# An antibody Fv against a Parcubacteria peptidase A2 domain

The surface this antibody covers on the peptidase A2 domain-containing protein from the Parcubacteria group is made of a short helix, neighbouring strands and exposed loops. It mixes acidic and other polar side chains with small hydrophobic patches.

Target sequence: MKYRYTSFFPPDRTLKFIKKSIVSIEVFGPKDSKNFDALVDSGADCSLFNIQVAEVLGIDLSKARPARFTGISGQIDGYRLEKIKIKVDGLNESIKIPVCFIESPTVSLLLGQEGFFDQYRIRFEKDHDTFEITPAKK

Starting Fv: VH: EVQLVQSGAEVKKPGASVKVSCKASGYDFTGASIHWVRQAPGQGLEWIGYIGAFLLIATYRRKFQGRVTMTADTSTSTVYMELSSLRSEDTAVYYCARNLYNEHYLDYWGQGTLVTVSS VL: DVQVTQSPSSLSASVGDRVTITCRSSQSLTFFGGIYRLSWYLHKPGKAPQLLIYEASNRASGVPDRFSGSGSGTDFTLTISSLQPEDFATYYCQQQHILRITFGQGTKVEIK

This is the structural model for those sequences.
């Protein structure tokens, strides 16, 4: 499935648009599901979701493993669950990935290397304003 | 300097509602959650809930679920706590307090707002 | 819900005394790398609560070194090594788990 990069206009109108590889995904909790925009981020080791996503979906973090990550602003504490069900918009099947739920003032959802890049082939063609997500074989 | 400035004292009758404001300054408002804590006369501190300033999602202590609503206005860096169906036992000083993202404690507190519920 | 219980509920002491307050949690407060999500606050009537100790043992900025925190797992202690006149107040322990907070019932420290 091919997706377009999302353009962001900086407050200073003399600056170029910033383009990011954002895709809509459905995230499933035990009682509810909702769609969120997620950054496809090959530079992230694991998928990071804002902890308030767990609050919205009723995902129980009491059984989550504590985890700590080094981010741009220093170390970030989080709660890791191994099998979070997601469905990428435009693809037929859902998958389960490990997710670390974190507090973040800047990012709602990141899709990282572990799980997501293991199950999907991702081709970035920013010069053509597209990226492609296809199921990986096995 | 970080400041949390709360609205003034209120006197209410049983069954009414009260809305307390907490204006934040001196930090990036989206960089923290705001918790609400109260103390009734002769009692200890009681946590009510929190609101995240980034996604504007609130979580309430079960005891208050259905009676409390927390909202935020990012343009004014202000959070609000509304408590409905007031009873005499809701008489308390209500505090807002800041929890920086990735921290596990309340570092700055508002000055408190006395809410008195009497007939 | 994680519960925390303080002991004692009140005590009387003189200036210069060593004071110890305990806080016990209904479940382990360990997070990552041995970090404990337990804090201590001082509260005087007519004033906002003041953070004293975070992560069980770290003094907050501006807190005198006569205040110390210790403990692990479920059992935590606040110690005031030499009580000063300004230390007569109520002390609260606080736990946080997944951003949800519980306070101990408080310990009132009164002048003897």
């Amino acid at each position: 499935m091919k997706y377009r990069y999302t353009s962001f206009f900086p407050p200073d109108r003399t600056l170029k648009f910033i383009k990011k590889s954002i895709v809509s995904i459905e995230v499933f909790g035990p009682k509810d599901s909702k769609n969120f925009d997620a950054l496809v981020d090959s530079g992230a080791d694991c998928s990071l979701f804002n902890i308030q996503v767990a609050e919205v979906l009723g995902i129980d973090l009491s059984k989550a493993r504590p985890a700590r990550f080094t981010g741009i602003s220093g170390q970030i504490d989080g709660y890791r669950l191994e099998k979070i069900k997601i469905k990428v918009d435009g693809l037929n099947e859902s998958i389960k990935i490990p997710v670390c739920f974190i507090e973040s003032p800047t990012v709602s959802l990141l899709l990282g290397q572990e799980g997501f890049f293991d199950q999907y082939r991702i081709r970035f063609e920013k010069d053509h304003d597209t990226f492609e997500i296809t199921p990986a074989k096995k | 300097e970080v400041q949390l400035v709360q609205s003034g004292a209120e006197v209410k009758k049983p069954g009414a509602s009260v809305k307390v404001s907490c204006k934040a300054s001196g930090y990036d408002f989206t960089g923290a959650s705001i918790h609400w804590v109260r103390q009734a006369p002769g009692q200890g501190l009681e946590w009510i809930g929190y609101i995240g300033a980034f996604l504007l999602i609130a979580t309430y202590r079960r005891k208050f679920q259905g009676r409390v609503t927390m909202t935020a206005d990012t343009s004014t860096s202000t959070v609000y706590m509304e408590l409905s169906s007031l009873r005499s036992e809701d008489t308390a000083v209500y505090y807002c307090a800041r929890n920086l993202y990735n921290e596990h404690y309340l570092d700055y507190w508002g000055q408190g707002t006395l809410v008195t519920v009497s007939s | 819900d994680v519960q925390v219980t303080q002991s004692p509920s009140s005590l009387s002491a003189s200036v210069g005394d060593r004071v110890t307050i305990t806080c016990r949690s209904s479940q382990s407060l360990t997070f990552f790398g041995g970090i404990y999500r337990l804090s201590w606050y001082l509260h005087k009537p007519g004033k906002a609560p003041q953070l004293l100790i975070y992560e069980a043992s770290n003094r907050a900025s501006g807190v005198p070194d006569r205040f110390s925190g210790s403990g692990s797992g479920t059992d935590f202690t606040l110690t005031i090594s030499s009580l000063q006149p300004e230390d007569f107040a109520t002390y609260y322990c606080q736990q946080q788990h997944i951003l949800r907070i519980t306070f101990g019932q408080g310990t009132k420290v009164e002048i003897k």

Binder residues are labelled heavy or light, and unlabelled residues belong to the target. Numbering runs sequentially along each chain and follows no antibody scheme. All structures and outcomes here are computed, by predicting each complex and assessing its interface, and none is measured.

In the starting model, heavy CDR2 lies against the helix at Q52, E55 and V56 and reaches the loop around P105. Heavy CDR3 spans that loop and the strand carrying D77, while the light chain covers L61, P66 and Y79. Each mutant is built on and compared with the template, meaning the best design so far.

## The light-chain edge

F to S at light position 32 is predicted to be neutral. The phenylalanine rests against P66 and R68, whereas the serine touches A67 between them. An aromatic ring seems dispensable here, but the substitution brings no clear gain and is not carried forward.

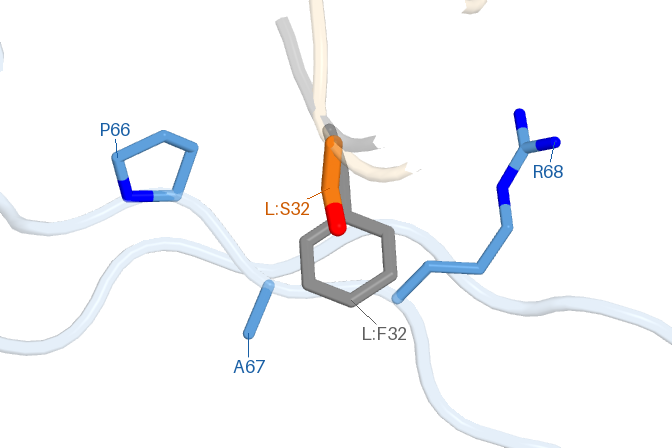
F to S at light position 32 beside P66, A67 and R68, with the old side chain gray, the new one orange and target residues blue. Each close-up shows one of several predicted models, with close polar atoms joined by dashes; the description keeps to bonds found in a majority of the models.

## The heavy loops at the Q52 helix and D77 strand

A mutant combining L to T at heavy position 55, I to N at heavy position 57 and L to Y at heavy position 100 ranks far lower. In the template, heavy L55 lies against N50 and Q52, heavy I57 against Q52 and V56, and both hydrogen bond to Q52 through their backbones. Heavy L100 has no consistent contact. The mutant cannot be placed reliably on the target. Losing hydrophobic cover over the helix is a plausible cause, though the substitutions cannot be separated.

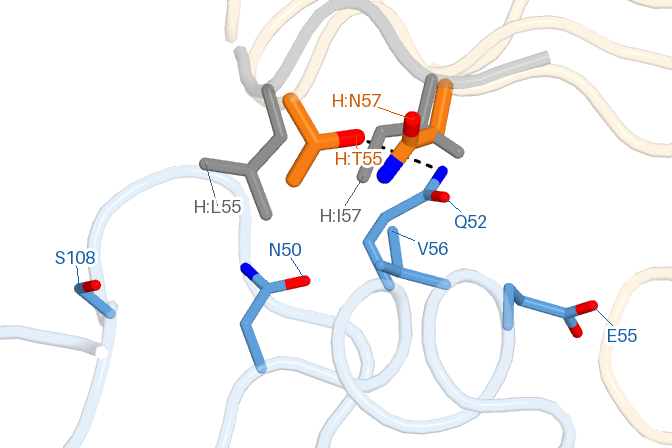
L to T at heavy position 55 and I to N at heavy position 57, with N50, Q52, E55 and V56.

N to G at heavy position 102 is predicted to be deleterious. The asparagine hydrogen bonds to the backbone of Q75 and D77, and its own backbone bonds to E103. With glycine, the binding geometry becomes uncertain, perhaps because the loop loses its amide anchor and gains flexibility.

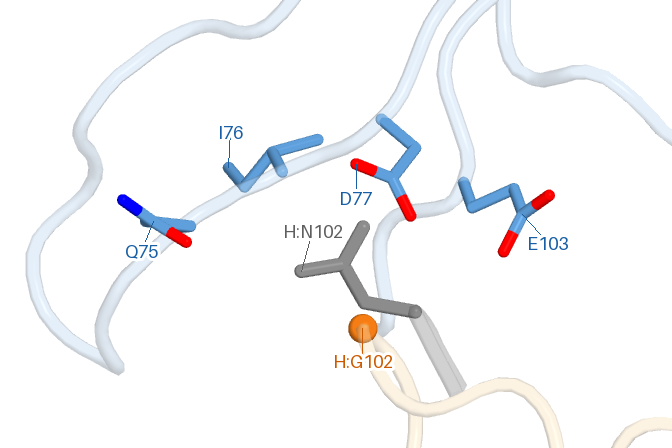
N to G at heavy position 102, with Q75, I76, D77 and E103.

With G to Y at heavy position 52, the design ranks far below the template. The glycine only grazes Q52, and the mutant yields no dependable model of the complex. A large ring may not fit so near the helix, or the loop may need glycine's backbone freedom.

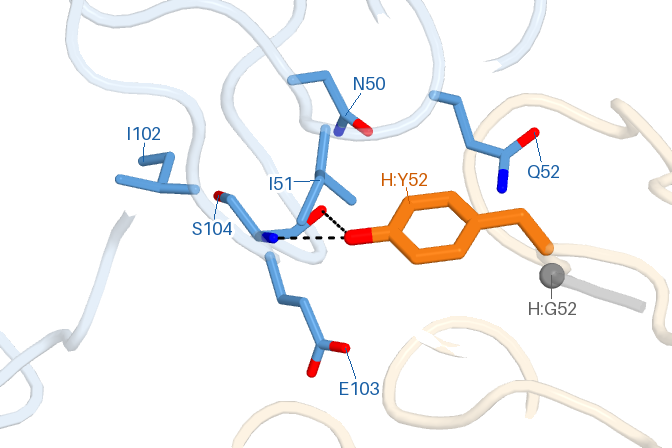
G to Y at heavy position 52, near N50, I51, Q52 and E103.

I to T at heavy position 57 is predicted to be severely damaging. Isoleucine covers Q52 and V56 while its backbone bonds to Q52, but the threonine mutant has no trustworthy placement. Threonine keeps the beta branch yet is smaller and polar, which suggests that nonpolar bulk matters against this helix.

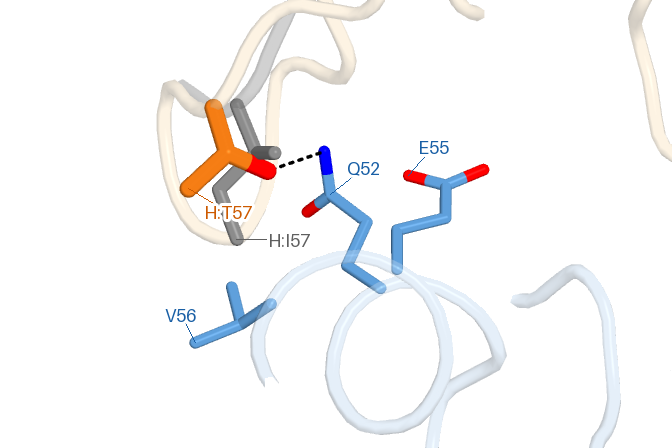
I to T at heavy position 57, with Q52, E55 and V56.

N to M at heavy position 102 ranks much lower. The asparagine's bonds to the Q75 and D77 backbone give way to a complex too uncertain to read. Methionine offers bulk but no amide, so this result and the glycine one together point to a need for hydrogen bonding.

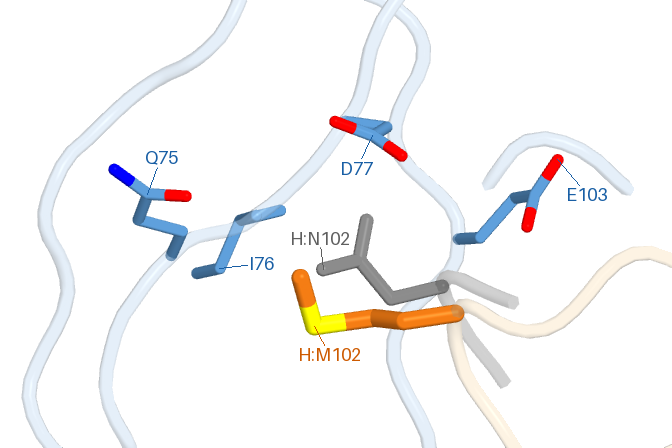
N to M at heavy position 102, with Q75, I76, D77 and E103.

## E103, the P105 loop and their neighbours

N to R at heavy position 99 is predicted to be beneficial, and this mutant becomes the template. The asparagine has no stable contact with the target, whereas arginine forms a salt bridge with E103. Its length and positive charge probably let it engage a carboxylate that asparagine cannot reach. Elsewhere, light L99 gains contact with I51, and heavy N102 gives up its bond to the Q75 backbone.

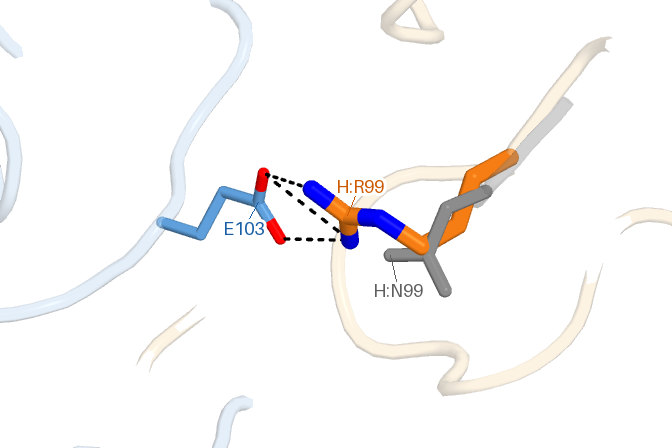
N to R at heavy position 99, with E103.

L to F at light position 99 ranks lower than the new template. Both side chains sit against I51 and E103, so the contacts do not explain the drop. The rigid ring may simply fit the space less well.

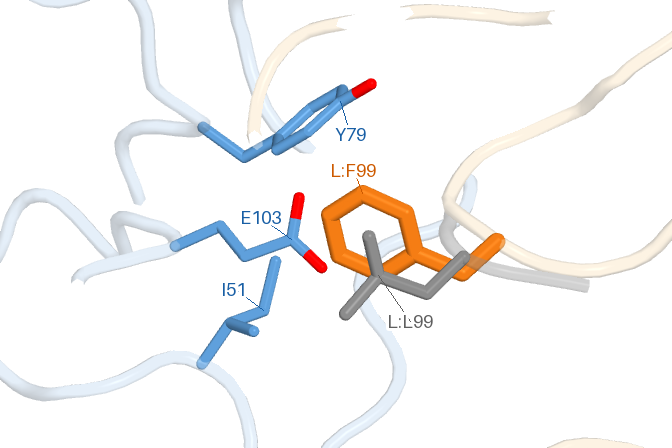
L to F at light position 99, with I51, Y79 and E103.

Together, Y to T at heavy position 50, T to N at heavy position 59 and N to L at heavy position 102 are predicted to be strongly deleterious. In the template, heavy Y50 just brushes Q52 and heavy T59 just brushes E55, while heavy N102 touches I76 and bonds to the D77 backbone and to E103. No reliable arrangement emerges for the mutant. Leucine resembles asparagine in size but lacks its amide, making it a likely contributor, although the other substitutions may share the blame.

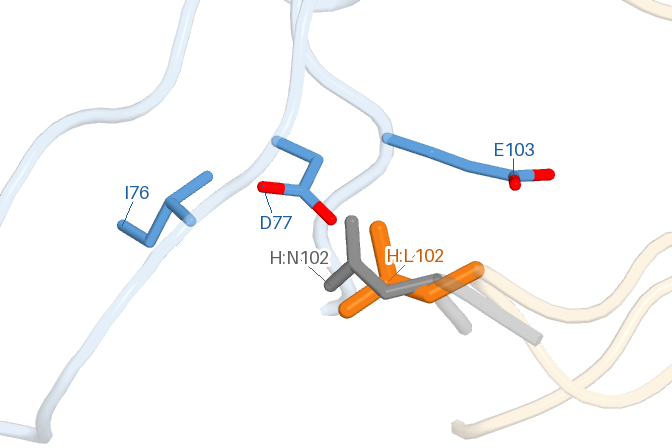
N to L at heavy position 102, with I76, D77 and E103.

F to L at heavy position 54 is predicted to be tolerated, ranking about level with the template. Phenylalanine lies over P105 and T106, and leucine keeps those contacts while also reaching V107. This loop appears to accept either aromatic or aliphatic cover. The template retains phenylalanine.

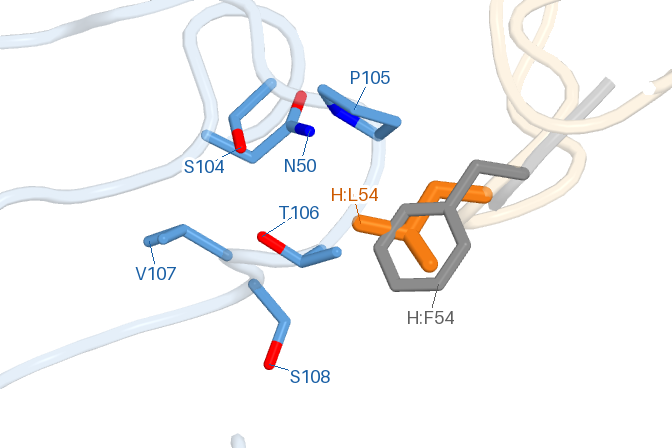
F to L at heavy position 54, with N50, P105, T106 and V107.

Substituting Y to R at heavy position 101 lowers the ranking. Tyrosine stretches along E103, S104 and P105, but arginine touches only P105 and forms no salt bridge with E103. A broad ring probably suits this proline-containing surface better than a flexible charged chain, even with an acid nearby.

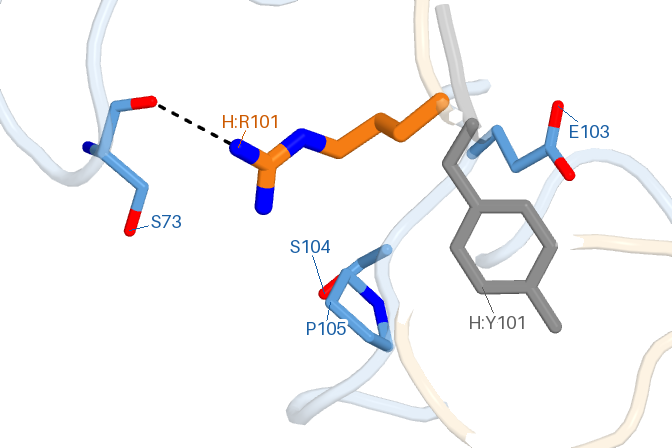
Y to R at heavy position 101, with S73, E103, S104 and P105.

## Heavy CDR2 along Q52 and E55

A to L at heavy position 53 ranks higher and joins heavy R99 in the template. Alanine makes no lasting contact, and leucine itself only skims Q52. The gains appear around it: heavy Y50 hydrogen bonds to E55, the backbone of heavy G52 bonds to Q52, and heavy F54 meets N50. The larger side chain may act indirectly, by settling the loop against the helix.

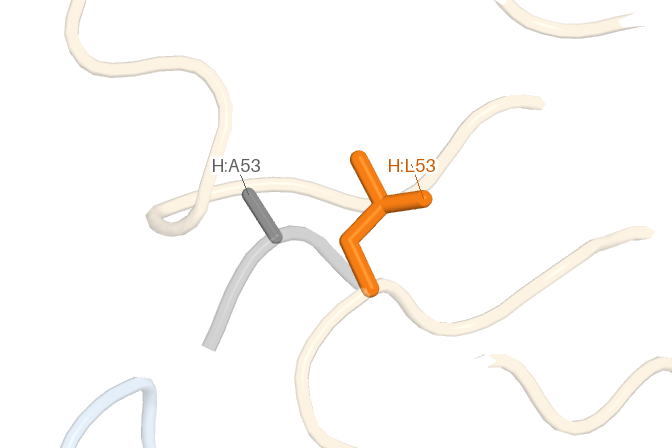
A to L at heavy position 53, with no target residue close enough to be drawn.

I to P at heavy position 57 is predicted to be highly damaging. Isoleucine contacts Q52, E55 and V56 and makes a backbone hydrogen bond to Q52, while proline keeps only the V56 contact. Heavy G52 and heavy L55 also lose their backbone bonds to Q52, and heavy Y50 loses its bond to E55. New contacts from heavy L56 to N50 and Q52, and a salt bridge from light R100 to E55, do not compensate. Proline lacks a backbone NH and restricts the chain, which probably disrupts the loop's hold on Q52.

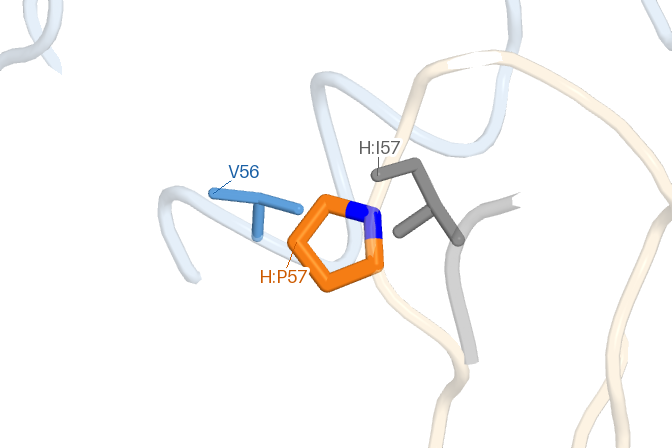
I to P at heavy position 57 beside V56, with the old binder laid onto the new pose.

The mutant carrying L to P at heavy position 53, I to L at heavy position 57 and Y to Q at heavy position 101 ranks lower. Heavy P53 loses the faint contact with Q52. Heavy L57 keeps the backbone bond and the contacts with Q52 and V56, but no longer reaches E55. Heavy Q101 retains P105 while losing E103 and S104. The bonds from heavy G52 and heavy L55 to Q52 and from heavy Y50 to E55 disappear, although heavy T59 now touches E55 and light R100 forms a salt bridge with it. Both a looser hold on the helix and thinner cover of the P105 loop could contribute.

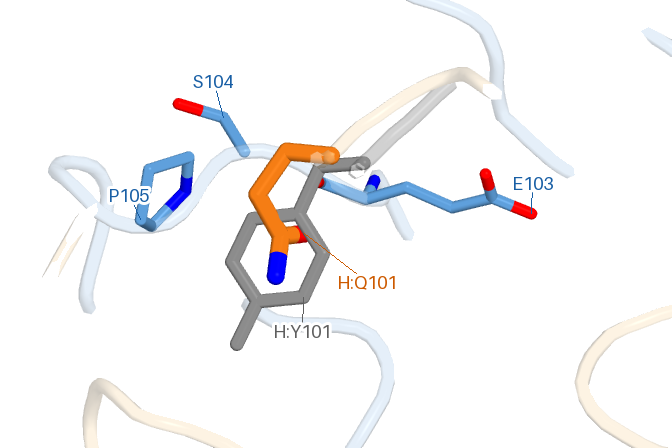
Y to Q at heavy position 101, with E103, S104 and P105.

Combining T to M at heavy position 30, Y to K at heavy position 50 and L to V at light position 29 is predicted to be advantageous, and all are carried forward. Heavy position 30 has only marginal contact with P105 before and after, and light position 29 has no regular contact in either form. At heavy position 50, tyrosine's hydrogen bond to E55 becomes a lysine salt bridge. That charge pairing is the most visible explanation, but no mutant tests it alone.

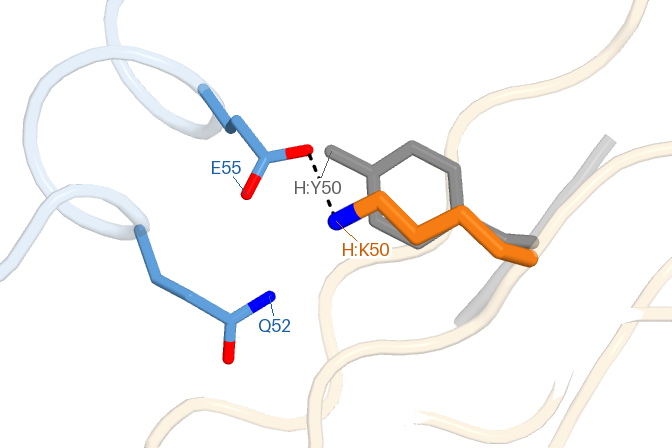
Y to K at heavy position 50, with Q52 and E55.

## The whole interface

That mutant is the best design overall. It ranks far higher than the start and has a confidently predicted interface, carrying heavy M30, heavy K50, heavy L53, heavy R99 and light V29.

Final Fv: VH: EVQLVQSGAEVKKPGASVKVSCKASGYDFMGASIHWVRQAPGQGLEWIGKIGLFLLIATYRRKFQGRVTMTADTSTSTVYMELSSLRSEDTAVYYCARRLYNEHYLDYWGQGTLVTVSS VL: DVQVTQSPSSLSASVGDRVTITCRSSQSVTFFGGIYRLSWYLHKPGKAPQLLIYEASNRASGVPDRFSGSGSGTDFTLTISSLQPEDFATYYCQQQHILRITFGQGTKVEIK

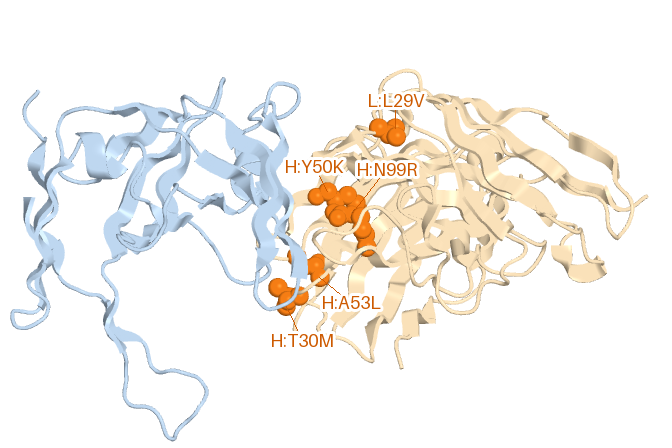
The final complex, with the target pale blue, the binder pale orange and side chains that differ from the start as orange spheres.

The predictions favor positive side chains placed where they can pair with the target's acids. Heavy R99 with E103 is the best-supported case, and the final model also pairs heavy K50 with E55 and light R37 with D77. At the helix, they favor a heavy CDR2 backbone that hydrogen bonds to Q52, with glycine at heavy position 52, leucine over alanine at heavy position 53 and hydrophobic isoleucine at heavy position 57.

The D77 strand is best matched by the amide of heavy N102, and the P105 loop by aromatic heavy Y101 together with phenylalanine or leucine at heavy position 54. Light L99 suits the patch at I51, while light position 32 also accepts serine. Light F31 and light I98 cover Y79, though neither is varied.

The changes to avoid, on these predictions, are a bulky ring at heavy position 52 or light position 99, a polar residue or proline at heavy position 57, loss of the ring at heavy position 101, and loss of the hydrogen-bonding side chain at heavy position 102.